# Reading a Minibinder Interface on Galactose Oxidase

Our target was a galactose oxidase from Basidiomycota, or possibly one domain of it. The site was built mostly from loops, which presented aromatic side chains among charges of both signs.

Here is the target sequence: MPLISSWAPINLAPGAAQALTRSSHALIAHGGKAYIFGGELKPRIPVDADLHIVDLSSGQHSSIQPPSAASADETPAPRVGSALAKVGNALYLWGGRGGKDMKPLSGELWKFDLGKKDNAWEKLATKGDQPEERSYHVFTGVAPNTLYLHAGCPPTGRLSTLHALDLTTLTWKSLADAPEPARGGTVLASVPSVGTAGSLIRFGGFAGYELGGPLDIYDIAQNKWESVTPPGESPSARSVHALLGLPNPNVKKQGGLVAIMYGGERDPAPKELGHDGAGRFLSDVWGLKRTADGNWSWEKATLKEGSEVPQPRGWFAADITESGQLVVQGGLNENNERIGDAWVLTVEEA

And here is the starting design, a helical minibinder of 94 residues: GLFNELIELIRELAMGNAEKFDEFESVMEKTAKKHGFSKKEKKRLKKVMKKIEPLAQSGFDHEVIHILRYLLKKLFSGGMSADKFLSKLEEYFD

Structure prediction before any mutation:
Amino acid sequence: MPLISSWAPINLAPGAAQALTRSSHALIAHGGKAYIFGGELKPRIPVDADLHIVDLSSGQHSSIQPPSAASADETPAPRVGSALAKVGNALYLWGGRGGKDMKPLSGELWKFDLGKKDNAWEKLATKGDQPEERSYHVFTGVAPNTLYLHAGCPPTGRLSTLHALDLTTLTWKSLADAPEPARGGTVLASVPSVGTAGSLIRFGGFAGYELGGPLDIYDIAQNKWESVTPPGESPSARSVHALLGLPNPNVKKQGGLVAIMYGGERDPAPKELGHDGAGRFLSDVWGLKRTADGNWSWEKATLKEGSEVPQPRGWFAADITESGQLVVQGGLNENNERIGDAWVLTVEEA
Amino acid sequence: GLFNELIELIRELAMGNAEKFDEFESVMEKTAKKHGFSKKEKKRLKKVMKKIEPLAQSGFDHEVIHILRYLLKKLFSGGMSADKFLSKLEEYFD
């Protein structure tokens, strides 16, 4: 069954798109809202330290500012290339870069409890195998109590490391390193339906150049990575894209669809194309499928006739909703302009 | 050509090979000559390259690489004048 994609813009309230214009920020979709933190509007200058909230149905925007007299220990500093994760009804923020020198920030873990009315971040004291500070890493939550941290850019170079934080003990553990090369600007999709404790899926990223396949699969129960090249057509090399696992793949009859990939920046110069290939952002949409015989396949979605489309972008923030739609907000366009619009992507079998 | 040389040098600088910066600067100077930069514009280029050079010490980060690739694409494709190219470099790196 072919995959069909369609896009709907989020009709943001007046002024919201301008307030949300940014790139290299993070977004979590939860409970009909998008929660947005960090990023930049002017290069290498963090735009703010507000927690922005967008109602996905109405387009209404609000924000929670840090307290005016807060010290660095009371609220997260403005930052770029940080990441948010969700477990339960709480947001977790880690990493990124900021300050006068735009250096990786100390590896503090911040929690925002969406069930509390205090509207405040809490710094959590963690222990164990503390991950090195970095930016442009991946941070993803896996129910019931685990955060995974992978890849990214420390003060020098890039990382292949994988860490898990156990939220019940606040203890970090180093896990098996991902296959080379070390990278930033990558993805790590949670696919709970694969493996006895779920799997984490990686494709692409940046190692000084954009990376393509193979598809890298981390088996949580076994603490092992496997690399596969699914047969047929595969997505091209890319970075600063999105790949998000569907929250309940067995609730919908979707032909084995387990994750959705969108966009990103492509390799600027395949040698045969010269400068004609440089600097383009991708606008394609791919579904990752787990076949009935236990293999992997990629399928490029066909755009529904008459669908609106966002302009091509990378460096945006994205997350999957509880209903399996991808929210995409902000980023950079092909004119190197930060943008502030927001879109919902639906992928379904015809 | 010069564009492909610059892209390869940017990759080297992204991987932490900071010694390649002198070669990158030399090829940028050849690029300026190819694109008809004035004497004043060549001087502006030299100044901004000195501001970019320290970023190579830790390896060019992803944002630096993106900006350099974008601006070079626009210059080589004819989509940006020498003055505009330099103004954008100065905006990002000054």
């Amino acid at each position: 069954m072919p995959l069909i994609s369609s896009w709907a813009p989020i009709n943001l309230a007046p002024g919201a798109a301008q307030a949300l214009t940014r790139s290299s920020h993070a977004l979590i979709a939860h409970g009909g809202k998008a929660y947005i933190f960090g990023g930049e509007l002017k290069p290498r200058i963090p735009v703010d330290a507000d927690l922005h909230i967008v109602d996905l149905s109405s387009g209404q925007h609000s924000s929670i500012q840090p307290p005016s007299a807060a010290s660095a220990d009371e609220t997260p500093a403005p930052r770029v290339g940080s990441a948010l994760a969700k477990v339960g009804n709480a947001l977790y923020l880690w990493g990124g870069r900021g300050g006068k020198d735009m250096k990786p920030l100390s590896g503090e873990l911040w929690k925002f409890d969406l069930g509390k009315k205090d509207n405040a971040w809490e710094k959590l004291a963690t222990k164990g195998d503390q991950p090195e500070e970095r930016s442009y890493h991946v941070f993803t939550g896996v129910a019931p109590n685990t955060l995974y941290l992978h890849a990214g850019c420390p003060p020098t170079g890039r990382l292949s490391t994988l860490h898990a934080l156990d939220l019940t003990t606040l203890t970090w553990k180093s896990l098996a390193d991902a296959p080379e090369p070390a990278r930033g600007g990558t993805v790590l999709a949670s696919v709970p339906s694969v493996g006895t404790a779920g799997s984490l899926i990686r494709f692409g990223g940046f190692a000084g150049y954009e990376l393509g396949g193979p598809l890298d699969i981390y088996d949580i129960a076994q603490n092992k990575w496997e690399s596969v090249t699914p047969p047929g057509e595969s997505p091209s090399a890319r970075s600063v894209h999105a790949l998000l696992g569907l929250p309940n793949p067995n609730v919908k009859k979707q032909g084995g669809l387990v994750a959705i990939m969108y966009g990103g920046e492509r390799d600027p110069a395949p040698k045969e194309l010269g400068h004609d290939g440089a600097g383009r952002f991708l606008s394609d949409v791919w579904g990752l499928k787990r076949t009935a015989d236990g293999n992997w396949s990629w399928e490029k979605a066909t755009l529904k006739e008459g669908s609106e489309v966002p302009q091509p972008r990378g460096w945006f923030a994205a997350d999957i909703t509880e209903s399996g739609q991808l929210v995409v907000q902000g980023g950079l366009n092909e004119n190197n302009e930060r943008i502030g619009d927001a879109w919902v992507l639906t992928v379904e079998e015809a | 050509g010069l564009f492909n040389e610059l892209i390869e040098l940017i990759r080297e600088l992204a991987m932490g090979n900071a010694e390649k910066f002198d070669e990158f600067e030399s090829v940028m100077e050849k690029t300026a000559k190819k694109h008809g930069f004035s004497k004043k514009e060549k001087k502006r280029l030299k100044k901004v390259m000195k501001k970019i050079e320290p970023l190579a010490q830790s390896g060019f980060d992803h944002e630096v690489i993106h900006i350099l690739r974008y601006l070079l694409k626009k210059l080589f494709s004819g989509g940006m004048s020498a003055d505009k190219f330099l103004s954008k470099l100065e905006e990002y790196f000054d």

Keep in mind that every structure and every shift in binding came from prediction, with nothing measured. Each variant was made from the best design so far, which I'll call the baseline, and compared with it.

## 1. H66R

We began in the binder's fourth helix with H66R, which underperformed in silico. His66 had hydrogen-bonded to the target's Glu265 and Asn336 while nestling against Phe281, Trp315 and Leu332. Arginine kept some of this, but lost Glu265 and Phe281 and brought its positive charge close to the target's Arg280 and Arg338. Poorer fit and repulsion probably both contributed, and histidine stayed.

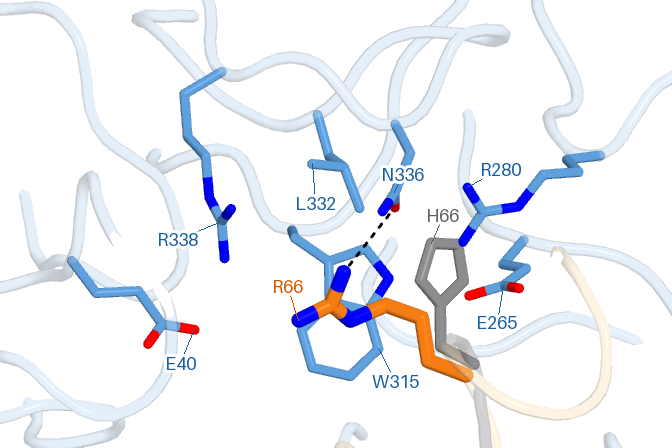
H66R is shown with the old side chain in gray, the new one in orange, and target residues, including Glu265, Arg280, Asn336 and Arg338, in blue. Throughout, dashed lines are the polar contacts of just the one model drawn; only those that persist from model to model count as bonds in the text.

## 2. D61T and Y92N

Next came D61T, in a binder loop, with Y92N, in the fifth helix, and predicted affinity hardly moved. Threonine gave up Asp61's salt bridge to the target's Arg97. Asparagine still lay against the target's Pro43, but lacked the tyrosine's hydrogen bond to Asn336. New packing elsewhere may have compensated: binder Ser58 met target Thr156, and binder His62 met target Val240. Neither substitution was kept.

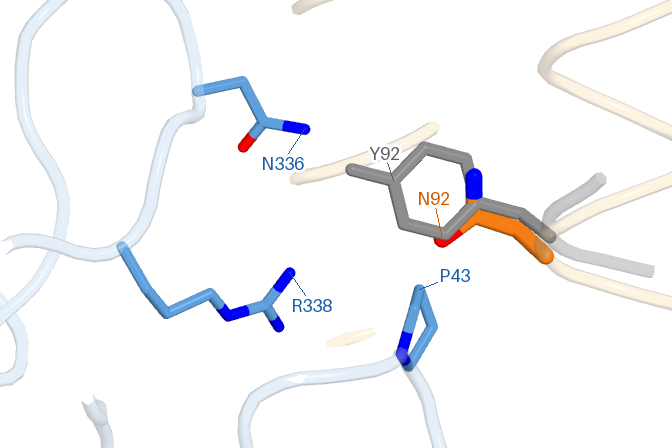
Y92N is shown beside the target's Pro43, Asn336 and Arg338.

## 3. F3R

In the first helix, F3R performed on a par with the baseline in silico. Phenylalanine had rested on the target's Ala278, whereas arginine leaned on His275 and hydrogen-bonded to its backbone. Meanwhile, binder Lys73 lost its hydrogen bond to the backbone of target Ala278. It looked like an even trade, and Phe3 remained.

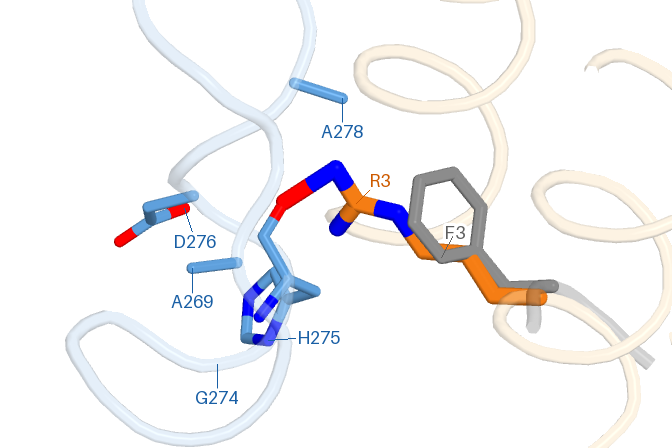
F3R is shown near the target's His275, Asp276 and Ala278.

## 4. L55E and F76A

This variant paired L55E in the third helix with F76A in the fourth, and it was expected to enhance affinity. Leu55 had made no lasting contact with the target, while glutamate formed a salt bridge to its Arg44. Position 76 had no stable contact before or after. Elsewhere, the binder's Met15 and Glu91 settled against the target's Tyr209 and Pro43, respectively.

You might want to credit the salt bridge, but the substitutions arrived together, and removing a large ring could also have changed how the binder's helices sat. Both entered the baseline.

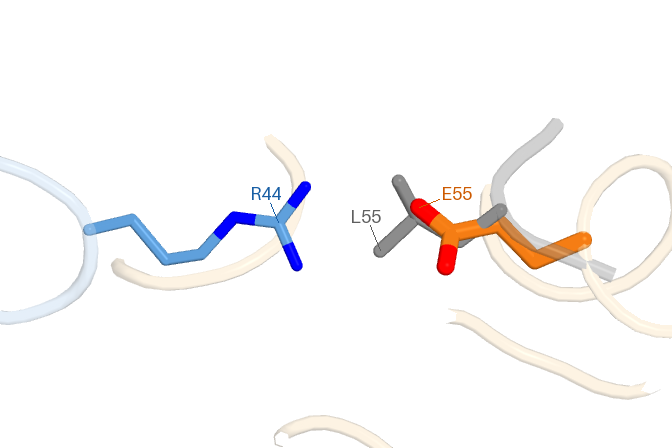
L55E is shown with the target's Arg44.

## 5. I65T

I65T, in the fourth helix, outperformed that new baseline in silico. Both isoleucine and threonine lay against the target's Phe206, so the local contact explained little. But look at binder Glu63: it exchanged a salt bridge to the target's Arg338 for one to Arg97, and gained a hydrogen bond to Tyr136. Perhaps the smaller threonine let the helix settle differently. Although binder Glu91 lost touch with target Pro43, Thr65 was carried forward.

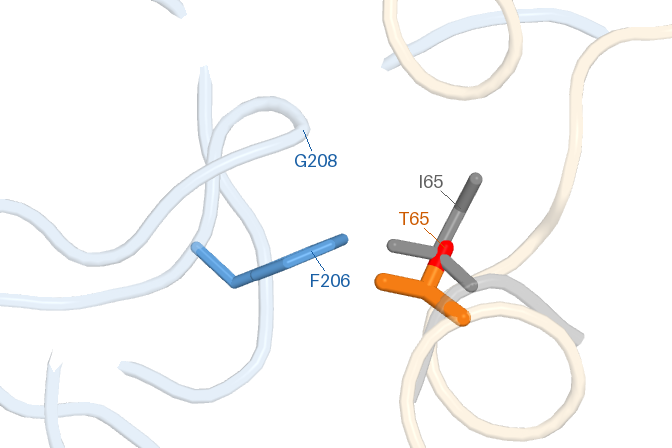
I65T is shown beside the target's Phe206 and Gly208.

## 6. A14L

Back in the first helix, A14L was expected to reduce affinity sharply. Alanine had sat against the target's Gly208, with its own backbone hydrogen-bonded to Arg158. Leucine touched the target's Arg158, Phe206 and Gly208, but that hydrogen bond disappeared.

The losses spread. Binder Phe60 lost its backbone hydrogen bond to Arg158, and the binder's Met15 and Glu63 let go of the target's Tyr209 and Tyr136. My reading is that leucine was too bulky for this close approach and wedged the surfaces apart. Ala14 stayed.

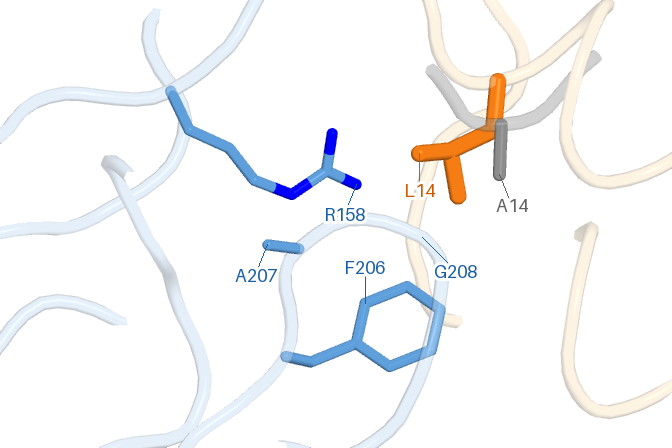
A14L is shown among the target's Arg158, Phe206, Ala207 and Gly208.

## 7. E55W

With E55W, in the third helix, predicted affinity was essentially unchanged. The salt bridge to the target's Arg44 gave way to tryptophan lying against the same residue. An aromatic ring can pair favorably with arginine, so either one contact replaced the other or neither mattered much. The baseline kept Glu55.

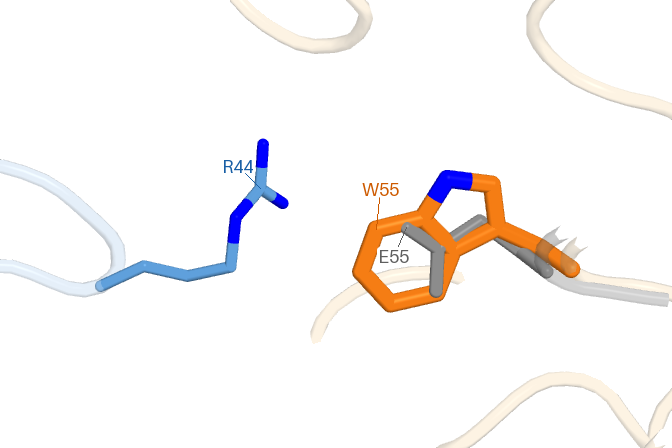
E55W is shown next to the target's Arg44.

## 8. N4G and H62Q

N4G in the first helix and H62Q in the fourth together matched the baseline in silico. Asn4 had only grazed the target's Gly274 and His275, so glycine had little to lose. Glutamine preserved His62's hydrogen bond to the target's Ser239 and its packing with Phe206 and Trp315, though not with Val240. Its amide plausibly stood in for a ring nitrogen of histidine. Neither substitution was adopted.

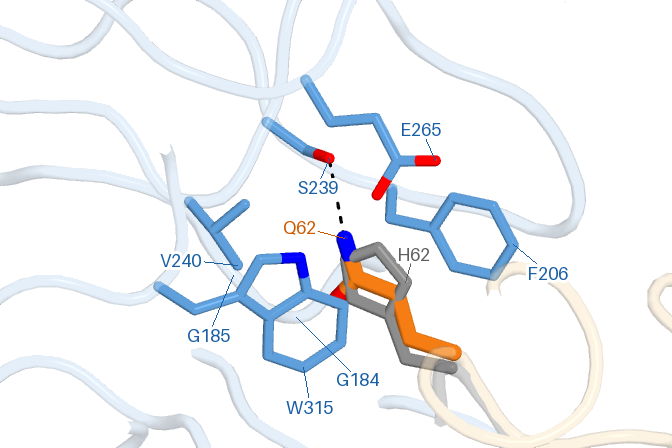
H62Q is shown with target residues including Phe206, Ser239, Val240 and Trp315.

## 9. E55R

What about reversing the charge at binder position 55? E55R left computed affinity about where it was, even though the salt bridge to the target's Arg44 became a meeting of like charges. Farther away, binder Lys73 moved from charge repulsion to packing with target Arg280.

Since glutamate, tryptophan and arginine fared alike, the salt bridge probably contributed little. The gain in variant 4 may instead have come from removing Leu55 or Phe76, though neither change was tested alone. Glu55 remained.

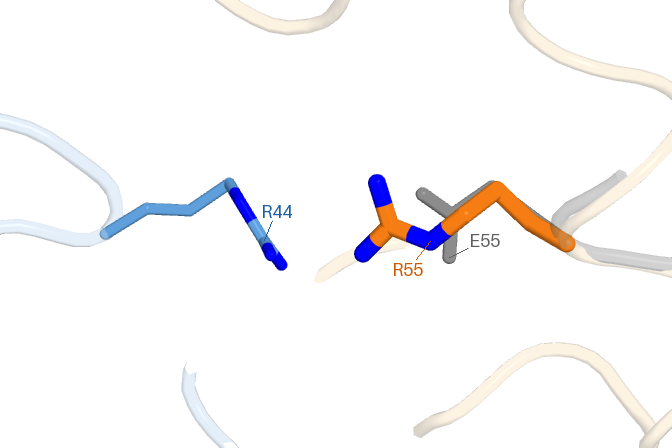
E55R is shown alongside the target's Arg44.

## 10. S58N and H62Y

Combining S58N in the third helix with H62Y in the fourth gave a variant that underperformed in silico. Ser58 had only brushed the target's Thr156, and asparagine hydrogen-bonded to it. Tyrosine retained histidine's partners and also reached the target's Tyr136 and Gly185.

So the contacts, which looked richer, did not explain the result. The larger ring may have crowded its pocket, but we cannot separate that from the effect of Asn58. Both were dropped.

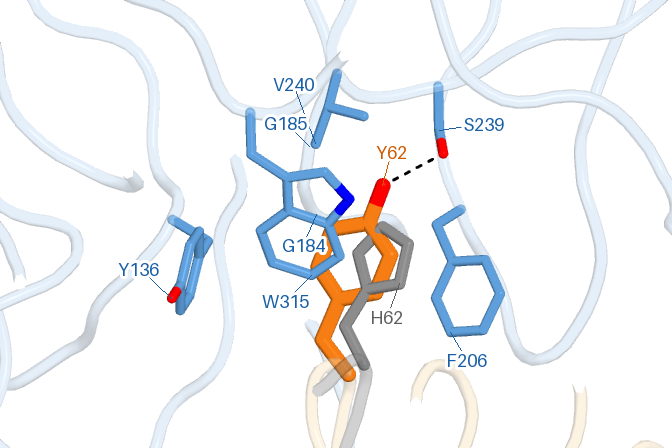
H62Y is shown amid target residues including Tyr136, Gly185, Phe206, Ser239 and Trp315.

## 11. H62S

H62S, on its own, was expected to leave affinity much the same. Serine still touched the target's Phe206, but gave up Val240, Trp315 and the hydrogen bond to Ser239. The binder's His66 and Lys73 also lost hydrogen bonds, while its Ala14 and His66 gained some packing. Apparently His62 was less essential than its contacts suggested. It stayed in the baseline nonetheless.

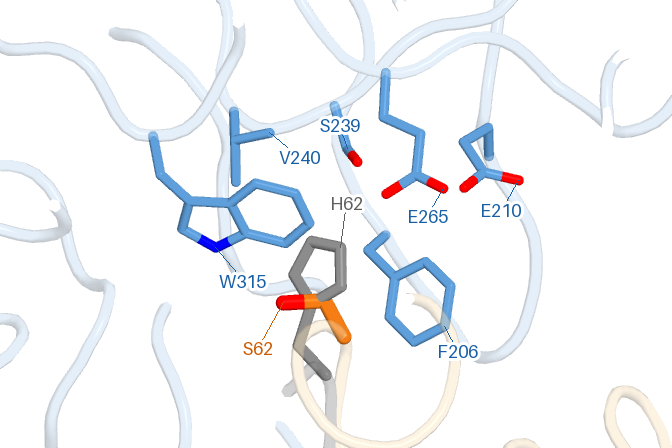
H62S is shown with target residues including Phe206, Ser239, Val240 and Trp315.

## 12. K73R

Farther along the fourth helix, K73R outperformed the baseline in silico. Lysine had hydrogen-bonded to the backbones of the target's Asp276 and Ala278. Arginine lay against both, kept the bond to Ala278, and added packing with target Arg280 despite their shared charge. Arginine's flat guanidinium group can stack on another, which may have helped.

Elsewhere, the binder's Ile7, His66 and Arg69 gained contact with the target's His275, Gly279 and Ala278, respectively, while binder Arg11 lost its salt bridge to target Asp267. Arg73 joined the baseline.

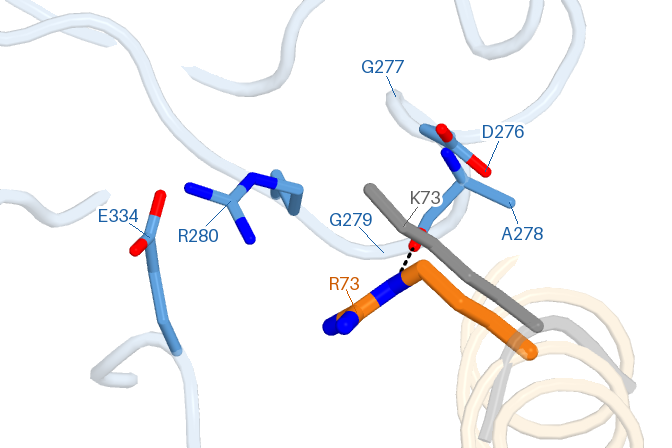
K73R is shown near target residues including Asp276, Ala278, Arg280 and Glu334.

## 13. N4L

N4L, in the first helix, made no clear difference in silico. In this baseline, Asn4 hydrogen-bonded to the target's His275, whereas leucine could only rest against it. Binder Ile7 lost contact with that histidine, and binder Arg73 gained a hydrogen bond to the backbone of target Glu334. The position seemed tolerant, and Asn4 was retained.

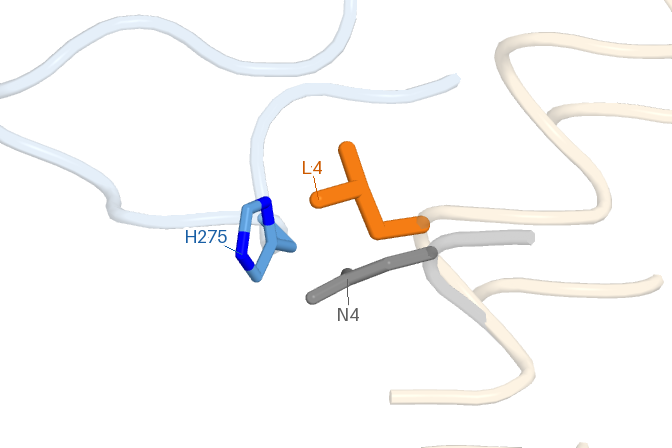
N4L is shown beside the target's His275.

## 14. R11W

Also in the first helix, R11W was expected to reduce affinity. Arginine had lain against the target's Tyr209, and tryptophan contacted Pro268 and Ala269 instead. The salt bridge to target Asp267 was already gone, so the likelier cost was losing the pairing of arginine with an aromatic ring, or having to accommodate a rigid indole. Arg11 stayed.

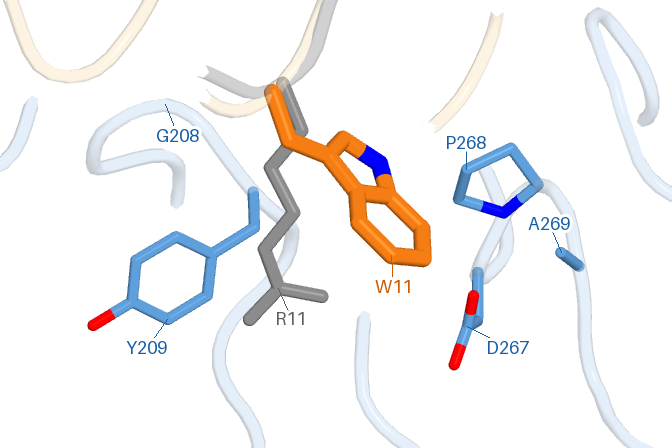
R11W is shown with target residues including Tyr209, Asp267, Pro268 and Ala269.

## What the predictions favored

The best design overall was variant 12, carrying L55E, I65T, K73R and F76A. It far outperformed the starting design in silico, and its interface was predicted with confidence.

Here is its sequence: GLFNELIELIRELAMGNAEKFDEFESVMEKTAKKHGFSKKEKKRLKKVMKKIEPEAQSGFDHEVTHILRYLLRKLASGGMSADKFLSKLEEYFD

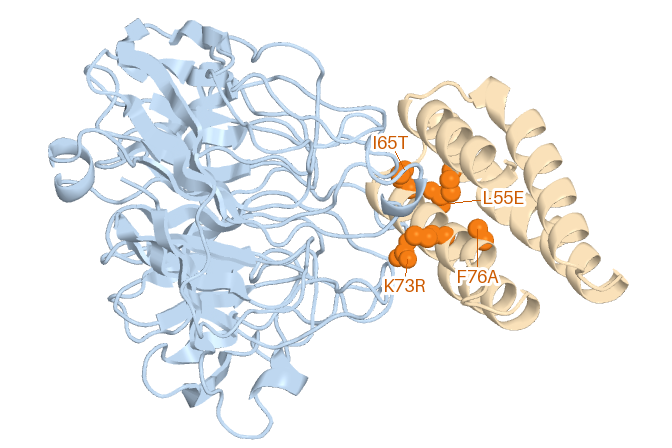
The final complex is shown with the target in pale blue, the binder in pale orange, and the side chains that differ from the start as orange spheres.

So what did this target want? The predictions favored an interface centered on the binder's fourth helix: a small threonine at 65 against target Phe206, histidine at 66 bonding to target Glu265 and Asn336, and arginine at 73 along the target's Asp276 to Arg280 stretch. The binder's Glu63 and Arg69 supplied salt bridges and its Tyr70 a hydrogen bond, though none was varied. On the first helix, the predictions favored a tiny alanine at 14, letting the backbone reach target Arg158, and arginine at 11 against target Tyr209.

Binder positions 3, 4 and 55 accepted quite different side chains, and 62 accepted serine or glutamine. The changes to avoid, by these predictions, were tryptophan at 11, arginine at 66, the combination of Asn58 with Tyr62 and, above all, extra bulk at 14.